# Substitutions in a minibinder against a type III secretion chaperone

The target was a type III secretion system chaperone from Enterobacterales.

Target sequence: MLYSETVEKLAEFYPLHPIQSDGHSHSTWFIPENHSLPLTLVWGDEKKDGISAILALGRFPEELDGKIPLELLTINLMMAASGGPKFSYSRSSSMLTLISPLSSSLIEDSNIYAIRDAINALIDKSHQARLHMENEGIKLSENQE

Starting binder sequence: GIRKRRRIYGLLAEIRRLDALSRASSLPKFNFSDVANTIEKYVDDNPDLTSKELSQIIVPLQIYRDMAEVQYREALAAQ

A model of the two together, with the target as the first chain:
């Protein structure tokens, strides 16, 4: 089954933008409930390499304590042990993101509920991440840059 | 608004430029021009998008630009 066909089935659970499949690489997104920034799905090959799920959390303030990136990397190490989502950072936009790979084996099972559960786990982790940032006194910005 | 549409088209141009640079120097995994074309068509086909809706499109475009830049930098390092 093509990844585009599997992602179209996810429209049952999420208000995804329509998928257009004219090229070799594809993307769609939606805004999770109680969020203001998108969760983006990105894939290239329709049958291999899986799908990347990328949830934008917000932009770091201009003045950021240097210990915060190290804390995020430490959390990533713990997430590697559990197979959970990982933090990533964009220097050009100062955007903090949370990334979860949806493996080709997960998608090939055609178990749409397992795929939904993986996406929901990413969303749930974003709530924990936002609480962590707030406890550190960090307010992530949702402004475009 | 017109300012956000201009921002979107600027990001699309930047994504296409980075993607083209990646392809001239290496074998990139992902074709970001395909994604840019898809989003451009969506924006062109929906002239009534609100300011909030346009802002929500800008965020994925910023992510694609960053990914395209990383892909280009990796292509350079592999030379």
């Amino acid at each position: 089954m093509l990844y585009s066909e599997t992602v179209e089935k996810l429209a049952e659970f999420y208000p995804l933008h329509p998928i257009q499949s004219d090229g070799h690489s594809h993307s769609t997104w939606f805004i999770p409930e109680n969020h203001s920034l998108p969760l983006t799905l990105v894939w290239g090959d329709e049958k291999k390499d899986g799908i990347s799920a990328i949830l934008a959390l917000g932009r770091f303030p201009e003045e950021l304590d240097g210990k915060i990136p190290l804390e995020l990397l430490t959390i990533n190490l713990m997430m590697a042990a559990s197979g959970g989502p990982k933090f990533s950072y964009s220097r050009s936009s100062s955007m903090l993101t949370l990334i979860s790979p949806l493996s080709s084996s997960l998608i090939e099972d055609s178990n749409i509920y397992a795929i939904r559960d993986a996406i929901n786990a990413l969303i749930d982790k974003s709530h924990q991440a936002r609480l962590h940032m707030e406890n550190e006194g960090i307010k992530l910005s949702e402004n475009q840059e | 608004g017109i300012r956000k549409r201009r921002r979107i088209y600027g990001l699309l141009a930047e994504i296409r430029r980075l993607d083209a640079l990646s392809r001239a120097s290496s074998l990139p995994k992902f074709n970001f021009s395909d994604v840019a074309n898809t989003i451009e068509k969506y924006v062109d086909d929906n002239p009534d998008l609100t300011s909030k809706e346009l802002s929500q499109i800008i965020v994925p475009l910023q992510i694609y630009r960053d990914m395209a830049e990383v892909q280009y930098r990796e292509a350079l390092a592999a030379q």

All structures and binding effects described here were predicted by computation, not measured in a laboratory.

## Helices 2 and 3 against the target's strands

The first candidate, Pro60Phe, replaced a helix 3 proline that rested on the target's Trp29 and Pro38. Predicted engagement of the target waned relative to the starting design. No reliable bound arrangement emerged, possibly because the phenyl ring needed more room than this spot offered.

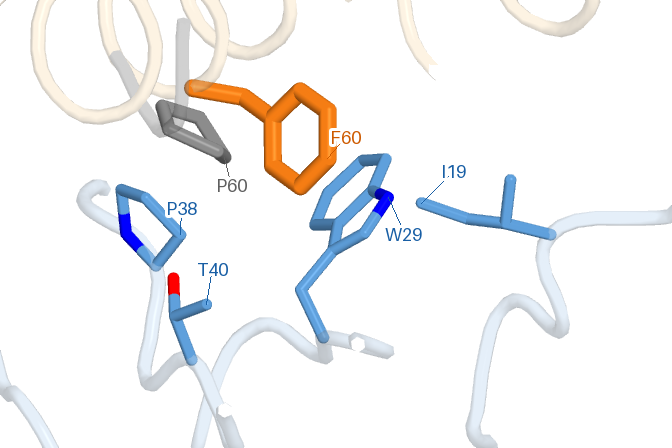
Pro60Phe near target Trp29 and Pro38, with the old side chain gray, the new one orange and target residues blue. In every panel, a dashed line is a polar contact in that particular model; only those that persist from model to model count as bonds in the text.

Gln56Asp/Pro60Arg changed the same proline and a glutamine that lay against target Ile31. Next to the running best, still the starting design, this variant was predicted to bind worse. Its placement was uncertain. Putting charges against nonpolar side chains may have cost them favorable contact with water.

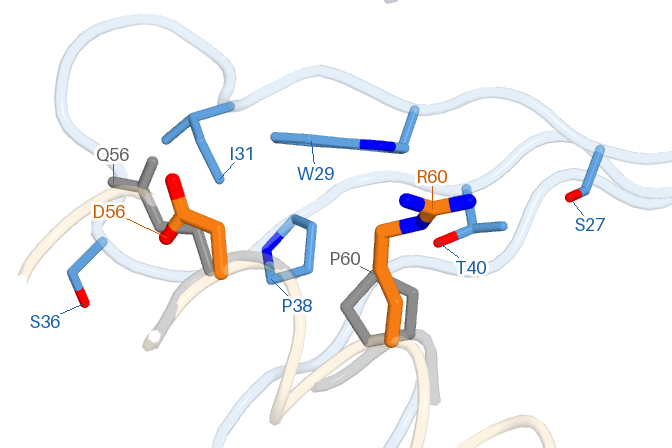
Gln56Asp/Pro60Arg near target Trp29, Ile31 and Pro38.

Asp34Gly/Asp66Gln replaced two hydrogen-bonding aspartates. In helix 2, Asp34 touched target Gly23 and bonded to the backbone of His24 and Ser25; in helix 3, Asp66 bonded to target Ser90, Ser92 and Ser93. Against the target, this form was computed to perform far worse than the running best. No dependable complex formed in the model, perhaps because two polar anchors were disturbed at once.

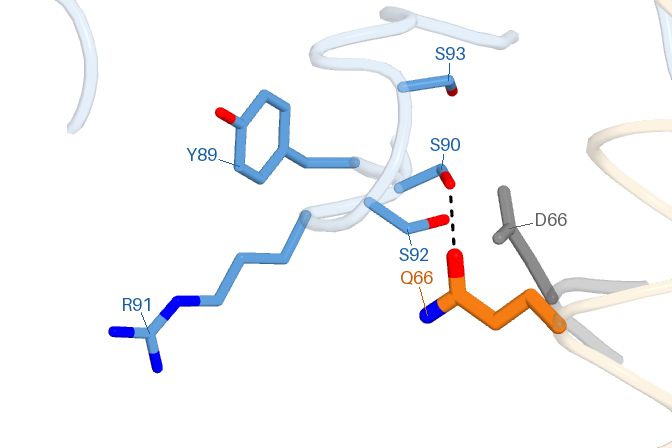
Asp66Gln beside target Ser90, Ser92 and Ser93.

Val35Ala trimmed a helix 2 side chain lying across target Ser25, His26 and Ser27. Scoring suggested essentially unchanged binding, and the substitution was not kept. Alanine only grazed target His26, Ser27 and Val42. Binder Thr38 gained contacts while Asn31 lost a hydrogen bond and Asp34 changed partners, shifts that may have balanced out.

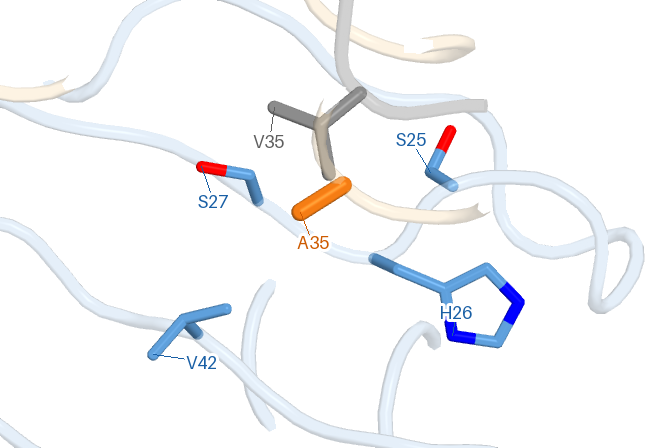
Val35Ala beside target Ser25, His26 and Ser27.

## Helix 3 and its neighbors near target Arg59 and Trp29

Lys52Arg/Gln62Glu altered a lysine with no lasting target contact and a glutamine hydrogen-bonded to target Arg59. With these substitutions, predicted binding went up, and the candidate became the running best. Glu62 formed a salt bridge with target Arg59 and touched Ser93, while binder Arg52 found no stable partner. Charge pairing was the likely reason, although neither change was tested alone.

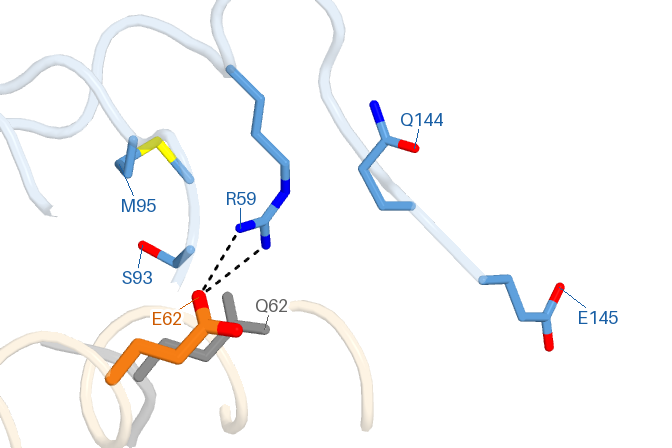
Gln62Glu near target Arg59 and Ser93.

Asn31Gln/Ile57Val changed a loop residue whose backbone bonded to target Ser25 and a helix 3 residue that leaned on target Trp29. Modelled engagement of the target waned. Gln31 kept the backbone bond and reached target His24, but Val57 hardly met the tryptophan, suggesting that lost nonpolar packing contributed.

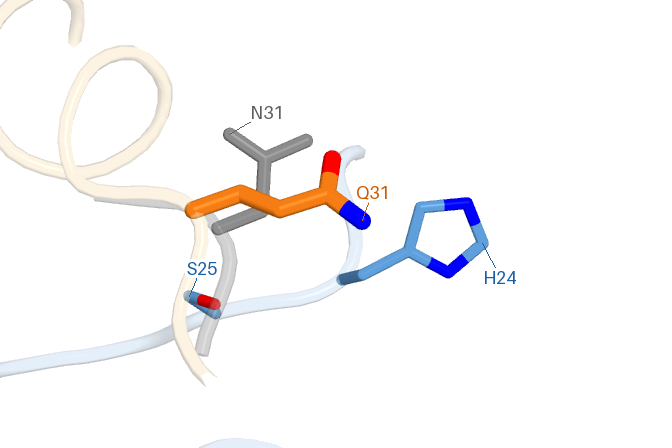
Asn31Gln beside target His24 and Ser25.

Ile39Val/Val59Lys altered a helix 2 contact with target Trp29 and a helix 3 contact with target Pro38 and Met95. Next to the running best, this variant was expected to bind far worse. It could not be placed reliably. Either the shorter side chain or the new charge on a nonpolar patch could have been responsible.

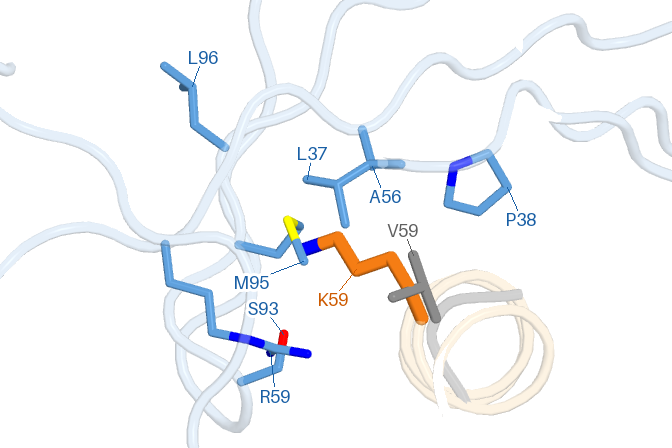
Val59Lys laid onto the earlier design's pose, near target Pro38, Arg59 and Met95.

Val59Met/Pro60Lys replaced adjacent binder residues that together covered target Trp29, Pro38 and Met95. In the prediction, this form performed far worse than the running best. The binder sat differently, with Met59 on target Thr40 and Lys60 forming a salt bridge to target Asp22 and hydrogen bonds to Ser25 and Ser27. These polar contacts apparently did not make up for the original nonpolar fit.

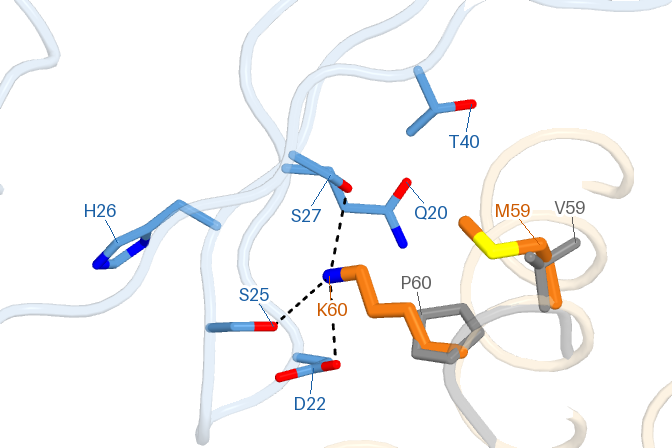
Val59Met/Pro60Lys near target Asp22, Ser25, Ser27 and Thr40, with the old binder laid onto the new pose.

Ile39Val, on its own this time, shortened the helix 2 residue touching target Trp29. Scoring suggested better binding, and the substitution was carried forward. Valine still met the tryptophan, and the contacts did not explain the gain. The result did point to Val59Lys as the damaging half of the earlier pair, showing how one substitution can mask another's benefit.

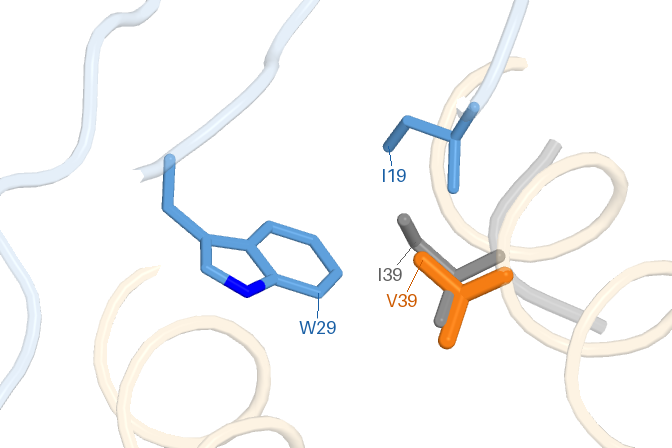
Ile39Val near target Ile19 and Trp29.

## Around target Val42 and Arg59

Ile63His/Met67Phe replaced helix 3 residues resting on target Ile54 and Val42, respectively. When both were made, predicted binding went down sharply. His63 still touched target Ile54 and Phe67 touched both partners, but binder Phe30 lost its hold on Val42. The rigid rings may have crowded this patch, or histidine may have been too polar for it.

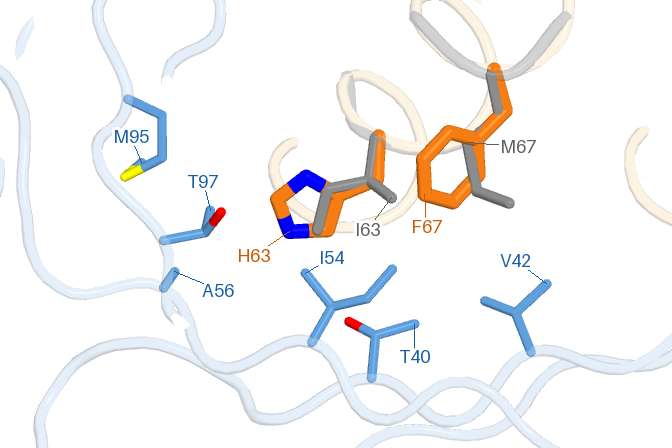
Ile63His/Met67Phe near target Val42 and Ile54.

Phe30Val/Glu62Lys shrank a loop residue spanning target Val42, Trp43 and Gly44 and reversed the charge paired with target Arg59. Computed engagement waned greatly. Val30 reached only target Val42, and Lys62 lost the salt bridge, though it touched target Ser93 and bonded to the backbone of Gln144. Binder Asp34 also came near target Asp45. Reduced packing and like-charge repulsion could both have mattered.

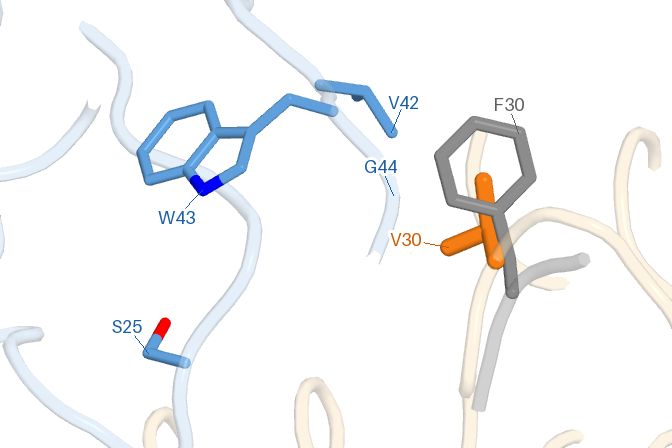
Phe30Val beside target Val42, Trp43 and Gly44.

Asn31Asp/Glu62Arg changed the loop residue bonded to target Ser25 and, again, the partner of target Arg59. Next to the running best, the variant was predicted to bind far worse. No trustworthy bound structure resulted. As with lysine, a positive charge facing that arginine was a plausible cause, though a second substitution accompanied it both times.

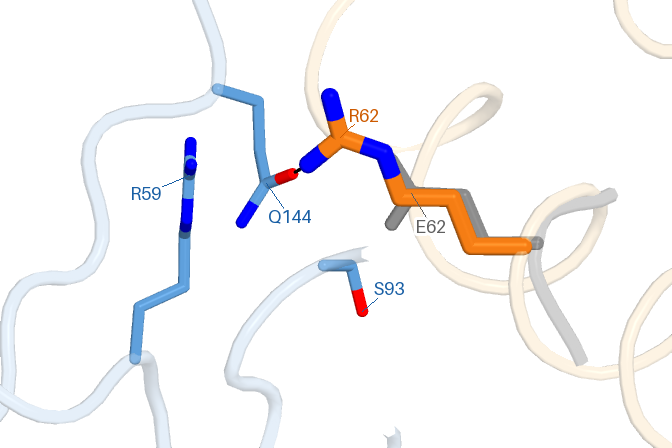
Glu62Arg near target Arg59, Ser93 and Gln144.

Phe32Leu/Tyr64Phe altered two binder aromatics: Phe32 in helix 2 touched target Val42, while Tyr64 in helix 3 lay on target Ser27 and Thr40 and hydrogen-bonded to the serine. Against the target, this form was modelled to perform far worse than the running best. Leu32 had no lasting contact, and Phe64 kept its packing and reached target Val42 but lacked the hydrogen bond. Either loss might have accounted for the drop.

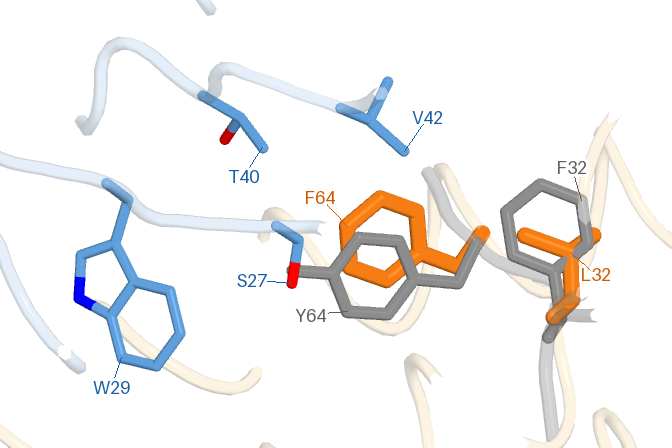
Phe32Leu/Tyr64Phe near target Ser27, Thr40 and Val42.

## Helix 1 and the target's tail

Arg7Lys exchanged a helix 1 residue that had touched target Glu145 in the starting design but had no stable partner in the running best. Scoring suggested about the same binding, and arginine stayed. Lysine merely brushed that glutamate, consistent with a peripheral position.

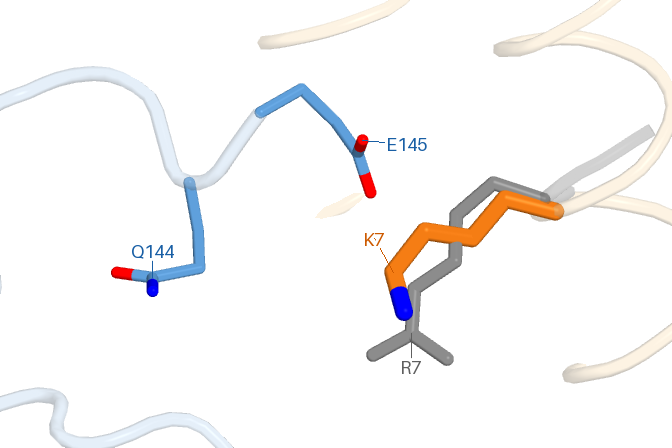
Arg7Lys near target Gln144 and Glu145.

Arg7Tyr/Val35Ile changed that arginine again and enlarged the valine lying on target Ser25, His26 and Ser27. With both in place, predicted binding roughly stayed put, and neither was kept. Tyr7 skimmed target Gln144 and Glu145, while Ile35 retained the valine's partners. Both positions seemed tolerant of the changes tried.

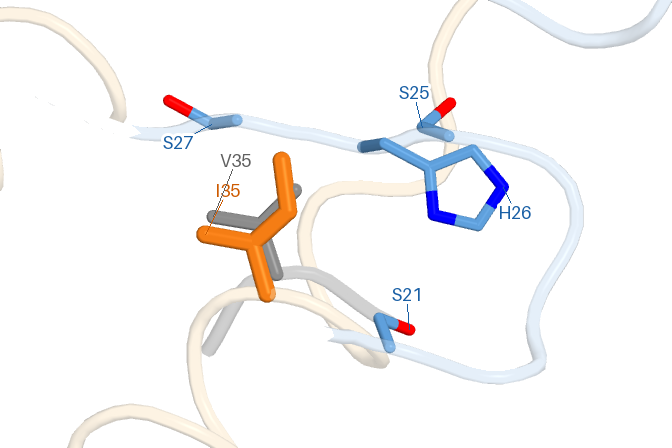
Val35Ile beside target Ser25, His26 and Ser27.

## Target Trp29 and the polar loops

Val39Tyr/Asp66Gln replaced the valine on target Trp29 and the aspartate bonded to target Ser90 and Ser92. Predicted engagement fell steeply, and the binder's position was left unresolved. Tyrosine may have been too bulky where valine had outperformed isoleucine. Asp66Gln had also appeared in an earlier large loss, but was never isolated.

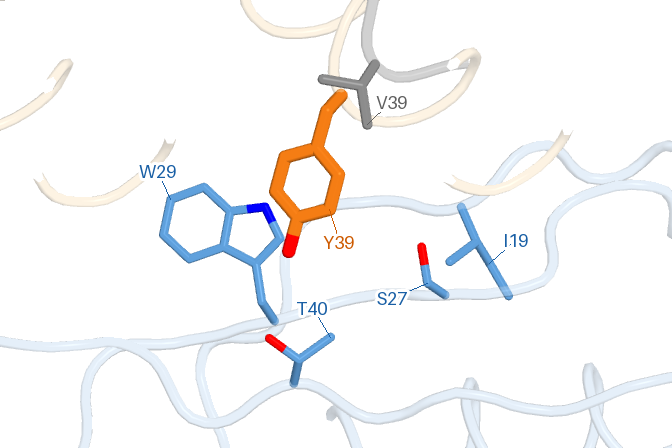
Val39Tyr near target Ile19, Ser27 and Trp29.

Asp34Met/Pro60Val replaced the aspartate that touched target Gly23 and bonded to the His24 backbone, along with the proline on target Trp29 and Pro38. Next to the running best, this variant was predicted to bind better, and both substitutions were kept. Met34 lay along target Gln20, Ser21 and Ser25, and Val60 preserved the proline's contacts. Binder Asn31 gained a hydrogen bond to target Asp22, while Phe30 traded target Trp43 and Gly44 for Ser25 and His26. Methionine's reach may have helped, as may a compact replacement for proline within a helix; their contributions could not be separated.

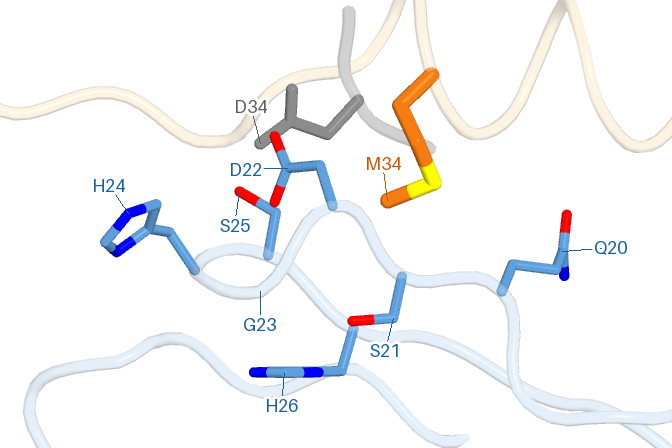
Asp34Met near target Gln20, Ser21 and Ser25.

## The interface as a whole

The best design overall carried Asp34Met/Ile39Val/Lys52Arg/Pro60Val/Gln62Glu. It was predicted to bind far better than the starting design, with a confidently modelled interface.

Final binder sequence: GIRKRRRIYGLLAEIRRLDALSRASSLPKFNFSMVANTVEKYVDDNPDLTSRELSQIIVVLEIYRDMAEVQYREALAAQ

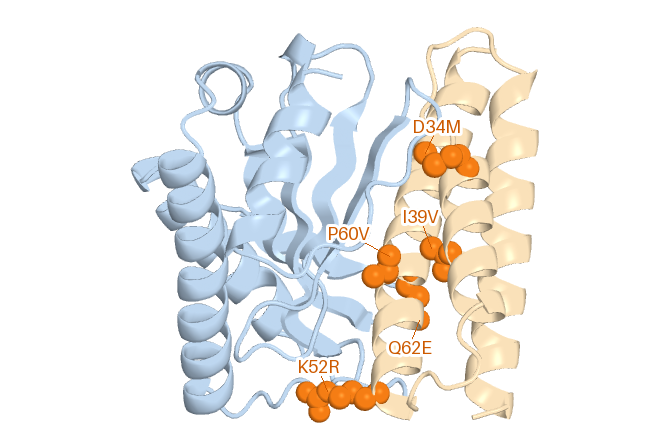
The final complex, with the target pale blue, the binder pale orange and side chains that differ from the start as orange spheres.

The predictions favored compact nonpolar side chains against the target's Trp29, Pro38 and Met95: valine at binder positions 39, 59 and 60, with isoleucine retained at 57. Of the gains, only Ile39Val was demonstrated alone. Around target Val42 and Ile54, the favored designs kept binder Phe30, Phe32, Ile63 and Met67, and the best added Met34 along target Gln20, Ser21 and Ser25.

Around this packing, the predictions favored matched polar partners: binder Glu62 opposite target Arg59, Asp66 bonded to target Ser90 and Ser92, Tyr64 bonded to target Ser27 and Gln20, and the Asn31 backbone bonded to target Ser25. Binder positions 7 and 35 allowed some variation.

The changes to avoid, inferred mostly from paired substitutions, were positive charge at binder positions 59, 60 or 62, bulky rings at 39 or 60, rings at 63 and 67 together, smaller side chains at 30, 32 or 57, and loss of the Tyr64 hydroxyl or the Asp66 carboxylate.